# Side-chain swaps in a minibinder against a Bacteroidota toxin

The site on this Bacteroidota toxin poses a problem of mixed chemistry. Leucines and prolines lie among acidic, basic and amide side chains, so a binder must cover nonpolar surface while accommodating the polar groups beside it. Here an 84-residue minibinder approaches it with two helices. All structures and binding effects are computed, and none is measured.

Target (possibly one domain of the toxin): MWKQKFMTSVEEVELFLNALKQKLQFHPIGIVFRPRNKNLDTLALLDIVPGHRNDVIKKLTSLNYMGGPKNNLEDPKQPDYYEFGVMIKGYEIYIKISIGLFNKPIDCMSFHIAEYEINYPLKDKRNER

Starting binder: SPKIDQFRGNKERFYKFKKQLERLLERKAKGLPYDAESAGQIIDILYFLMGEMKEAEEKGDADEKVSDIVDEEEIKSLVDQYNQ

Predicted structure:
């Protein structure tokens, strides 16, 4: 287990989120949301209009970060994905998202009610002083 | 059966998202502000569910005919309203 980099920093997550926002701003291809059962059921259960997902993703910060970068084992050709959590209508929502390949949409693989507690390793730990 | 349960789930999802689209397009028809991005995304979801249900029907994994659930002329009409 000899890794030179062990943890993703705030700066690395912010670079990823800035890349997402730039891709959305300057490329008309947008975000593709995978229509998996959990994702569709979350929209239906919480009565979330699908376009609200785009707004949520645009507002993500490093405080929402859960994990990544991680290899996409289901589709090895895709870039690594990042994981985030956000509260919507009293439910914790799990988001799994990749920047996507060049000239391809941002790939939002998961947008659904969390099945497990989400930990936020970049939330402020220094405010206890 | 798990396959029949999946088909029934897709039927329920189809009806829920069709209702959402109808509500959005009703606002458009009245000249009210409406969420066009969501309407477009719902249309994509409806066609995905239609495809899934048709595939299940072909495989014998459906407990009713897709033609009894999906009125394709109605869906085309909703898409036409969206594109106006």
């Amino acid at each position: 287990m000899w890794k030179q980099k062990f943890m993703t920093s705030v700066e690395e997550v912010e670079l990823f989120l800035n890349a997402l926002k730039q891709k959305l701003q300057f490329h008309p291809i947008g975000i593709v949301f995978r229509p998996r059962n959990k994702n569709l059921d979350t929209l239906a259960l919480l009565d979330i209009v699908p376009g609200h997902r785009n707004d949520v993703i645009k507002k993500l910060t490093s405080l929402n970060y859960m994990g990544g970068p991680k290899n996409n084992l289901e589709d090895p050709k895709q870039p690594d994905y990042y994981e985030f959590g956000v509260m919507i209508k009293g439910y914790e929502i799990y988001i799994k998202i990749s920047i996507g390949l060049f000239n391809k949409p941002i790939d939002c693989m998961s947008f659904h009610i969390a099945e497990y507690e989400i930990n936020y390793p970049l939330k402020d730990k220094r405010n206890e002083r | 059966s798990p396959k029949i349960d999946q088909f029934r789930g897709n039927k329920e999802r189809f009806y829920k998202f069709k209702k959402q689209l109808e509500r959005l397009l009703e606002r458009k028809a009245k000249g009210l502000p409406y969420d066009a991005e969501s309407a477009g995304q719902i249309i994509d979801i409806l066609y995905f569910l239609m495809g899934e249900m048709k595939e299940a029907e072909e495989k014998g994994d459906a407990d009713e005919k897709v033609s009894d659930i999906v009125d394709e002329e109605e869906i085309k009409s909703l898409v036409d309203q969206y594109n106006q």

Each variant makes one or two swaps in the incumbent, the best binder so far, and is compared with it.

## I45V

Binder Ile45, in helix 2, rests against the target's Leu40. When introduced into this binder, I45V is predicted to impair binding severely, and no reliable bound arrangement emerges. Valine is only one carbon smaller, which suggests that this nonpolar contact needs isoleucine's full reach.

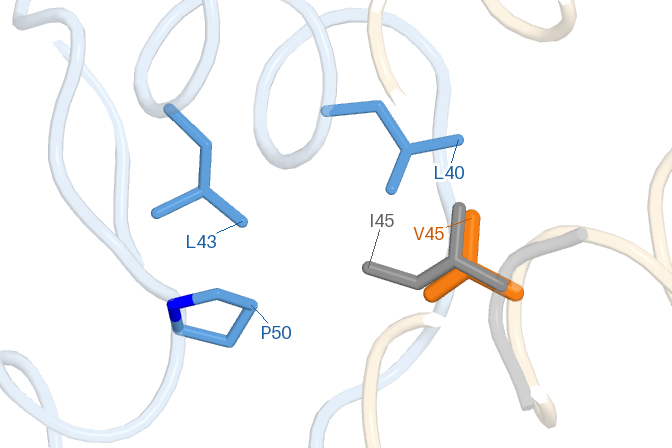
I45V near target Leu40, Leu43 and Pro50, with the old side chain gray, the new one orange and target residues blue. Only one of the repeated predictions is pictured each time, with dashes for its possible hydrogen bonds; the description keeps to bonds found in a majority of the models.

## G9R + F48W

Binder Gly9, in helix 1, has no lasting target contact, while Phe48, in helix 2, lies against the target's Pro35. The variant looks like a better binder in the prediction and becomes the incumbent. Arg9 forms a salt bridge with target Asp41. Trp48 hydrogen-bonds to the backbone of target Pro35 and covers Pro35, Arg36 and Leu40, plausibly because indole offers a broader face and an NH donor. Either swap could supply the gain, which comes despite lost contacts at binder Arg13, Phe17 and Gln20.

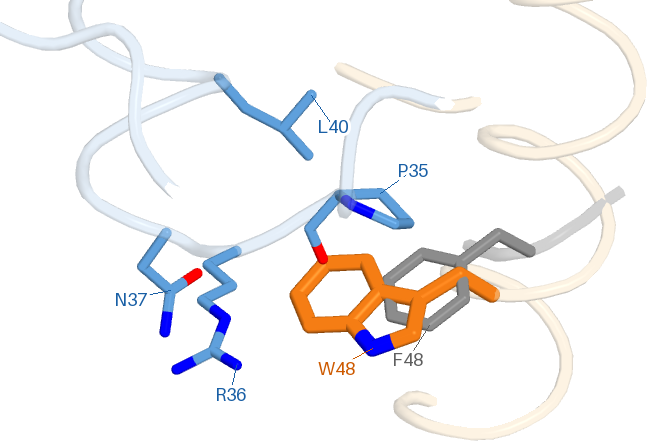
F48W with target Pro35, Arg36, Asn37 and Leu40.

## R9K + I45G

Binder Arg9 pairs with the target's Asp41, and Ile45 meets its Leu40. The prediction for R9K + I45G is a far poorer binder, with no dependable placement on the target. Lysine keeps the charge, whereas glycine removes a side chain and tends to destabilize helices. Given the valine result, I45G is the likelier cause.

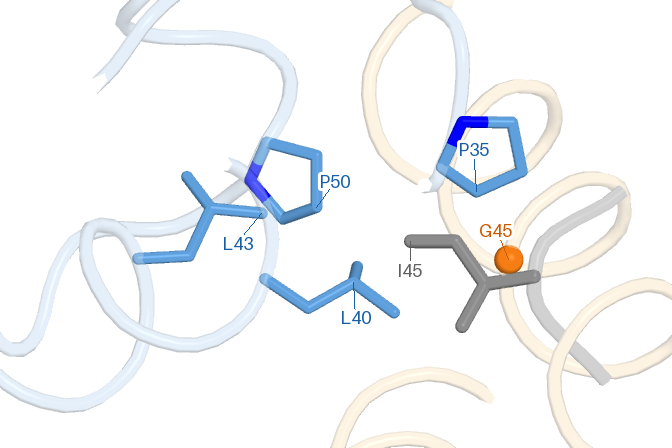
I45G with target Pro35, Leu40, Leu43 and Pro50.

## N10D + Q41F

Binder Asn10 only grazes the target's Asn37. Binder Gln41, in helix 2, lies against target Phe33 and Pro50 and hydrogen-bonds to Arg53 and Asn54. Predicted binding strength for this variant is far lower, and the complex is left uncertain. Phenylalanine cannot replace those hydrogen bonds, though the new charge on binder Asp10 may also contribute.

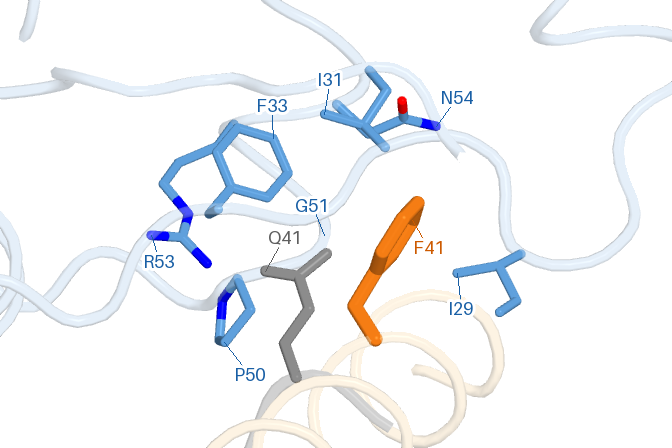
Q41F with target Phe33, Pro50, Arg53 and Asn54.

## K16I + I45V

Binder Lys16, in helix 1, brushes the target's Ala44, and Ile45 contacts its Leu40. Introduced together, these swaps give a badly compromised predicted affinity and no credible docking. I45V was already damaging alone, so the result shows only that K16I does not rescue it.

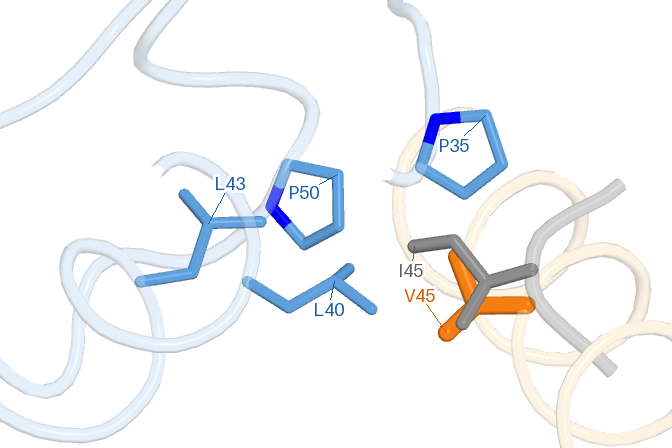
I45V with target Pro35, Leu40, Leu43 and Pro50.

## K16I + Q41R

Binder Lys16 skims target Ala44, while Gln41 holds its hydrogen bonds to target Arg53 and Asn54. The pair is predicted to impair binding greatly, again leaving the binder's position unresolved. Placing a long cation beside target Arg53 is a plausible cause, although K16I is not excluded.

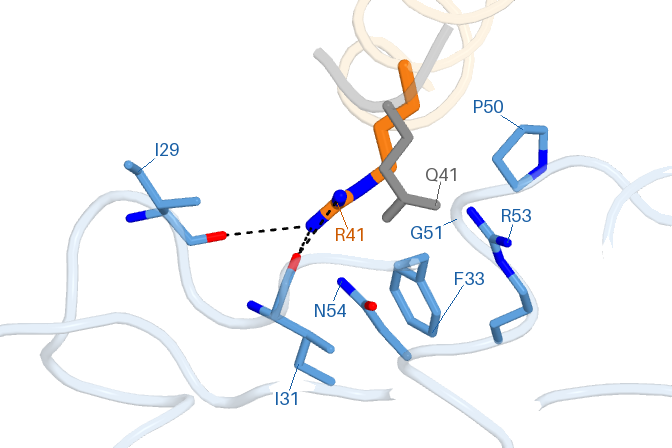
Q41R with target Phe33, Pro50, Arg53 and Asn54.

## E37R + S77Q

Binder Glu37, in helix 2, leans on the target's Asn54, and Ser77, in helix 3, makes no steady contact. This variant looks like a better binder in the model, and both swaps are carried forward. Arg37 retains the Asn54 contact, hydrogen-bonds to the backbone of target Gly51 and forms a salt bridge with Asp55, despite the like charge of target Lys58 nearby. Binder Gln77 stays off the interface, so the charge reversal is the probable, though not isolated, source of the gain.

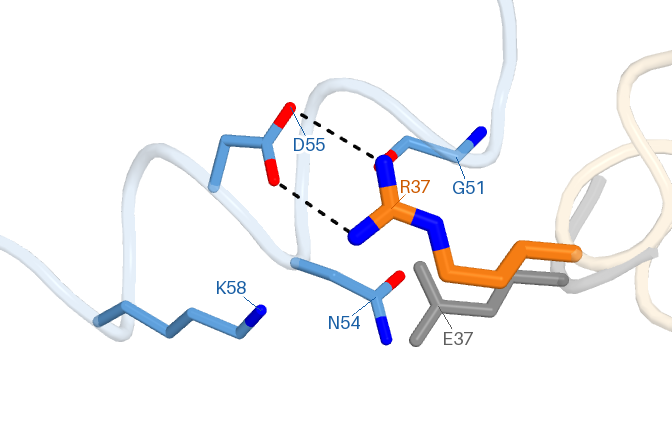
E37R with target Gly51, Asn54, Asp55 and Lys58.

## D35V + R37N

Binder Asp35, in a loop, just reaches the target's Val49, while Arg37 engages its Gly51, Asn54 and Asp55. The predicted result is a poorer binder. Val35 settles against target Val49 and Gly51, and binder Ser38 also meets Val49, but the new residue 37 keeps only the Asn54 contact. The added packing apparently cannot repay the lost salt bridge and hydrogen bond.

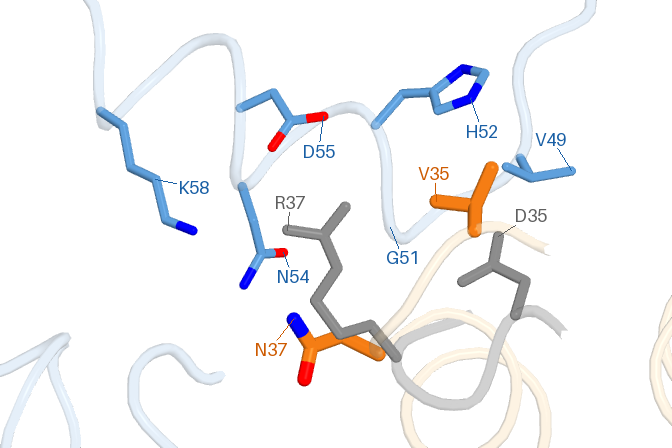
D35V + R37N with target Val49, Gly51, Asn54 and Asp55.

## D35T + R37H

The same binder residues change: Asp35, at the edge of target Val49, and Arg37, the partner of target Asp55. Binding strength seems far lower in the prediction. Thr35 has no steady contact, and His37 preserves the Gly51 and Asn54 interactions without the salt bridge. Binder Gln41 gains a hydrogen bond to the target's Gly51 backbone. Losing the ion pair probably hurts, but the contacts do not explain so large a drop.

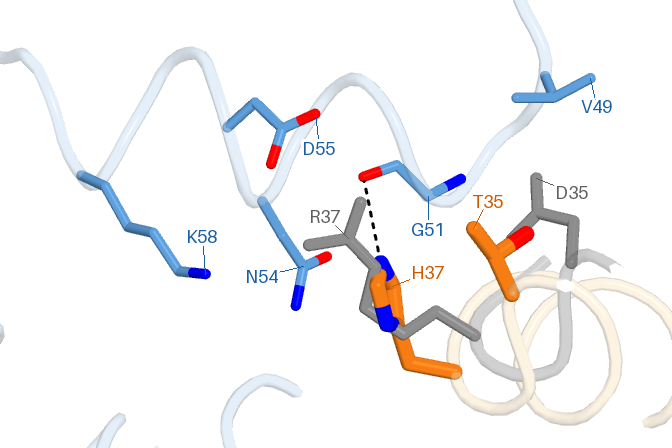
D35T + R37H with target Val49, Gly51, Asn54 and Asp55.

## K16H + I42L

Binder Lys16 lies at the fringe of target Ala44, and Ile42, in helix 2, sits against target Pro50. Together the swaps give an improved predicted affinity, and the variant becomes the incumbent. His16 packs against Ala44 and Leu42 keeps Pro50. Elsewhere, binder Phe17 regains target Leu43, Gln20 hydrogen-bonds to the backbone of target Ile48, and Ser38 meets target Val49, although Trp48 releases target Arg36. The helices may seat more snugly, but neither swap can be credited alone.

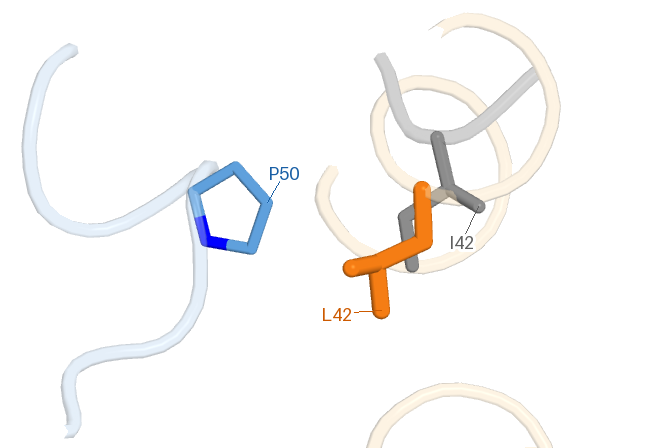
I42L with target Pro50.

## K19R + Q41E

Binder Lys19 has no persistent contact, while Gln41 now engages target Phe33, Pro50, Arg53, Asn54 and the Gly51 backbone. The pair is predicted to impair binding severely. Arg19 remains unengaged. Glu41 gains a salt bridge with target Arg53 but loses Phe33 and Gly51, and binder Arg37 loses its bonds to Gly51 and Asp55. A carboxylate cannot donate hydrogen bonds and is costly to bury, which may outweigh the new ion pair.

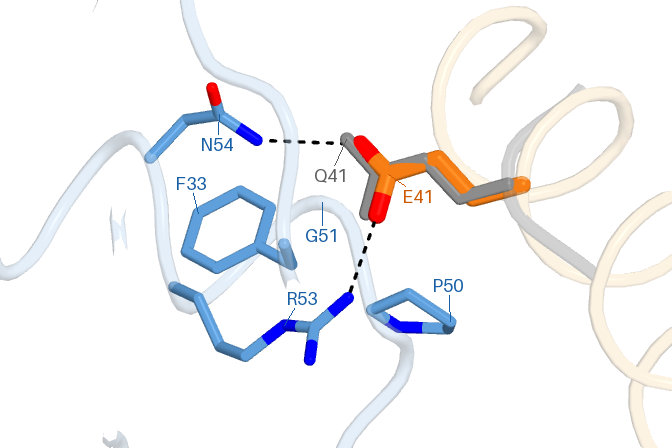
Q41E with target Phe33, Pro50, Gly51, Arg53 and Asn54.

## R9E

Binder Arg9 forms the salt bridge with the target's Asp41. In the model, R9E looks like a much worse binder. Glu9 finds no partner, and helix 2 loses contacts from Gln41 to target Gly51 and from Ile45 to target Pro50. Repulsion between Glu9 and target Asp41 could be shifting the whole binder.

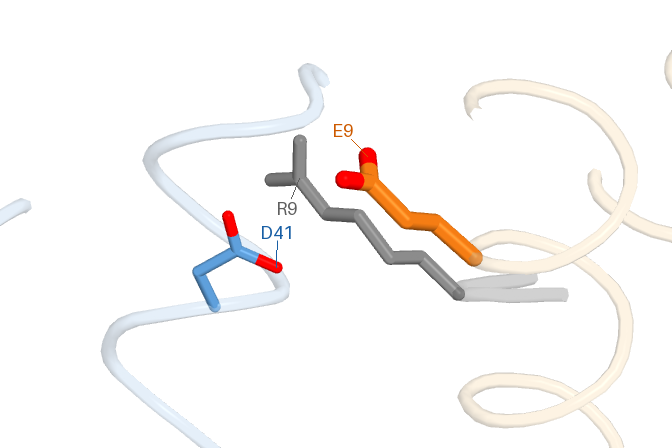
R9E with target Asp41.

## Q41R

Binder Gln41, hydrogen-bonded to target Gly51, Arg53 and Asn54, now changes alone. Q41R is likely a far poorer binder, according to the prediction. Arg41 bonds instead to the backbone of target Ile29 and Ile31 and lies close to the like charge of Arg53, while binder Arg37 loses its bonds to Gly51 and Asp55. With the phenylalanine and glutamate results, this suggests a pocket suited to a neutral amide that both donates and accepts.

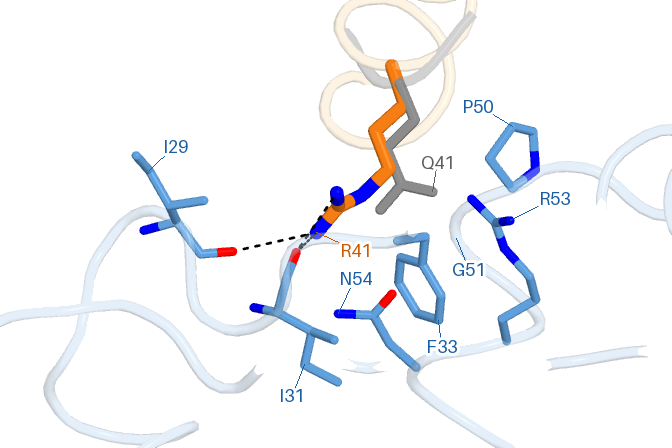
Q41R with target Ile29, Ile31, Phe33, Pro50 and Arg53.

## H16F + F17L

In helix 1, binder His16 rests on target Ala44 and Phe17 on target Leu40 and Leu43. Predicted binding strength is much lower for this variant. Neither new residue holds a steady contact, and binder Gln20, Ser38 and Gln41 each lose an interaction. Leucine may be too short to span the target's leucines, though H16F could share responsibility.

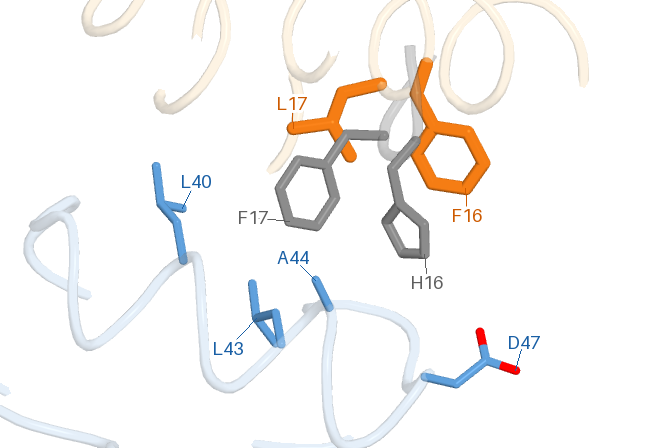
H16F + F17L with target Leu40, Leu43, Ala44 and Asp47.

## F17Y + L49M

Binder Phe17 covers target Leu40 and Leu43, and Leu49, in helix 2, also meets Leu40. The swaps give a severely compromised affinity in the prediction. Tyr17 only skims the patch, Met49 leaves it, and binder Arg13 and His16 lose target Asn37 and Ala44, respectively. A hydroxyl may fit poorly on this nonpolar surface, and flexible methionine may pack less firmly, but the effects cannot be separated.

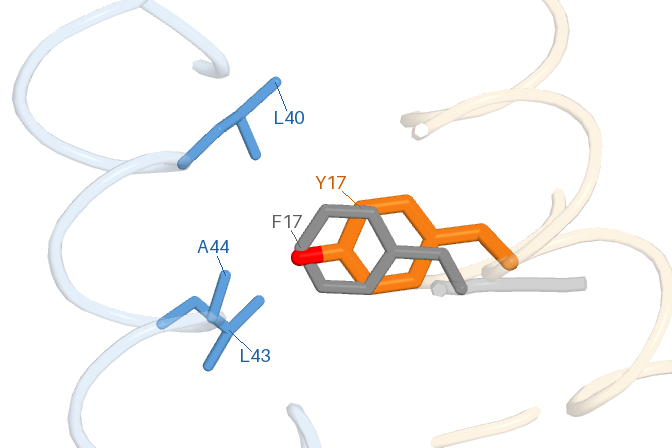
F17Y with target Leu40, Leu43 and Ala44.

## R9Q + Y47F

Binder Arg9 pairs with target Asp41, whereas Tyr47, in helix 2, has no stable contact. The swaps have essentially no predicted effect on binding, and the incumbent stays. Neither Gln9 nor Phe47 engages the target. The salt bridge therefore seems dispensable, and the harm from R9E more likely reflects its negative charge.

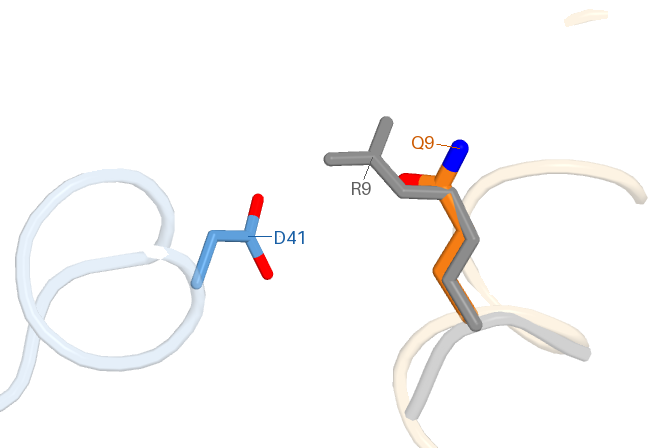
R9Q with target Asp41.

## Q6E + R13Q

Binder Gln6 and Arg13, both in helix 1, hydrogen-bond to the target's Asn37, and Arg13 also contacts its Leu40 and pairs with its Asp41. The variant looks like a worse binder in the model. Glu6 keeps its hydrogen bond, while Gln13 retains Leu40, loses Asn37 and has only a neutral hydrogen bond to Asp41. The more negative helix may suit target Asp41 less well, with either swap contributing.

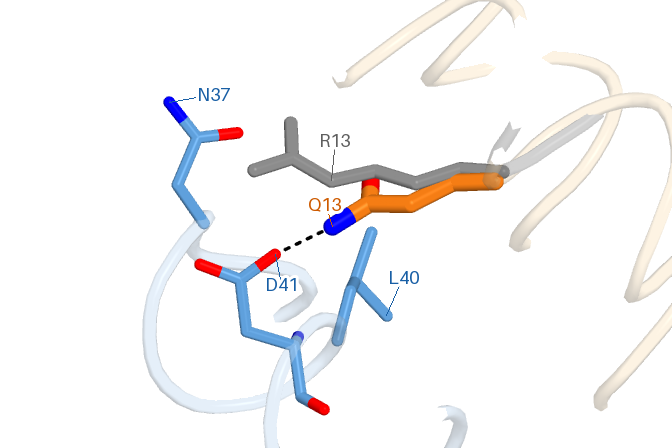
R13Q with target Asn37, Leu40 and Asp41.

## R37Y + I45F

Binder Arg37 bonds to target Gly51 and Asp55, and Ile45 lies against target Leu40 and Pro50. The prediction is a far poorer binder. Tyr37 trades those bonds for one to the backbone of target Ile31. Phe45 extends to target Pro35 and Leu43, but binder Gln41 loses Phe33 and Gly51. The rings may displace helix 2, so wider contact need not mean a better fit.

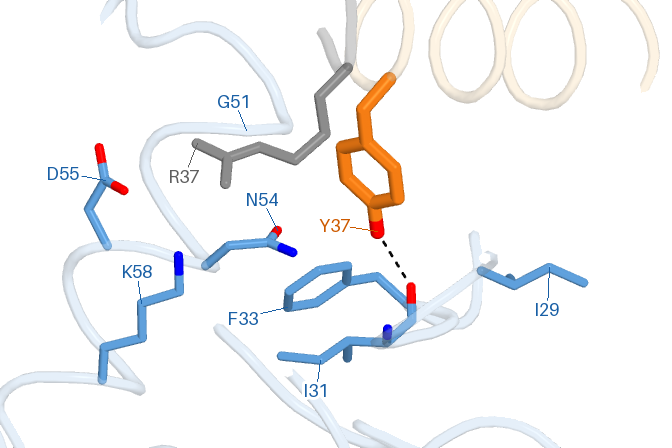
R37Y with target Ile31, Gly51, Asn54 and Asp55.

## R13L

Binder Arg13 touches target Leu40, hydrogen-bonds to Asn37 and pairs with Asp41. Predicted binding strength for R13L is higher, and it becomes the incumbent. Leu13 keeps only Leu40. Binder Asn10 replaces Gln6 as a partner for target Asn37, and Trp48 regains target Arg36. Nonpolar cover of Leu40, which leucine supplies better than glutamine, appears to be worth more here than arginine's polar bonds.

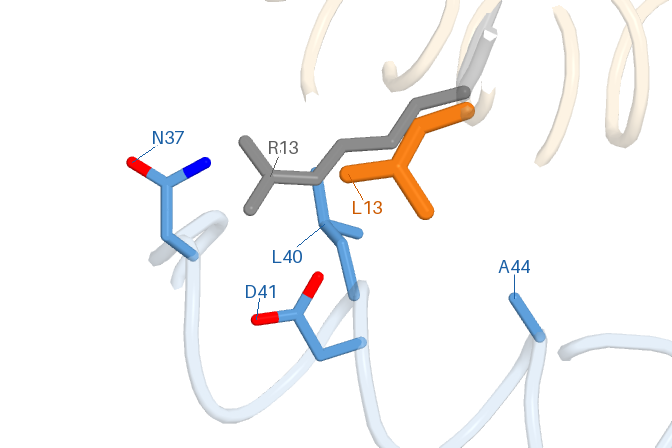
R13L with target Asn37, Leu40, Asp41 and Ala44.

## The resulting binder

The best design carries G9R + R13L + K16H + E37R + I42L + F48W + S77Q. It is predicted to bind far better than the starting binder, and its interface is modelled with confidence.

Final binder: SPKIDQFRRNKELFYHFKKQLERLLERKAKGLPYDARSAGQLIDILYWLMGEMKEAEEKGDADEKVSDIVDEEEIKQLVDQYNQ

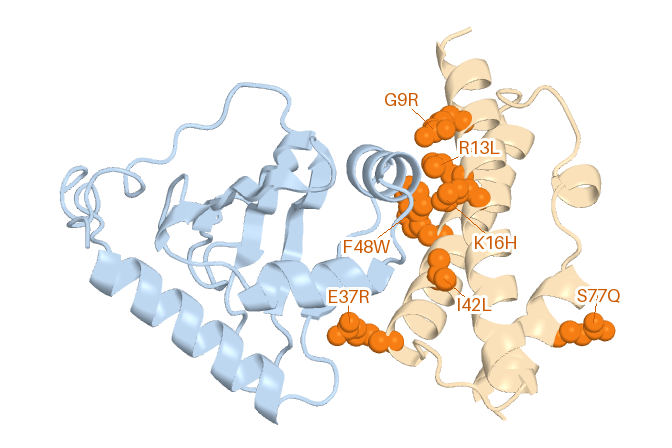
The whole final complex, with the target pale blue, the binder pale orange and side chains that differ from the start as orange spheres.

## What the target wants

The predictions favor close nonpolar packing around the target's Leu40, Leu43 and Pro50, supplied by binder Leu13, Phe17, Leu42, Ile45 and Leu49. Trp48 extends this cover to target Pro35, and His16 to target Ala44. Of these binder positions, only 13 and 45 were changed alone: 13 prefers leucine to arginine, and 45 prefers isoleucine even to valine.

At the polar margin, they favor glutamine at binder position 41, bonding to target Gly51, Arg53 and Asn54, and arginine at position 37, reaching target Asp55. Binder position 9 appears to accept arginine or neutral glutamine.

They disfavor an acid at binder position 9, a charge or aromatic ring at 41, and a smaller side chain at 45. Paired swaps also caution against replacing Phe17 or Arg37 and against enlarging Ile45. Throughout, a new salt bridge or broader contact seems a poor trade if it disturbs the neighboring interactions.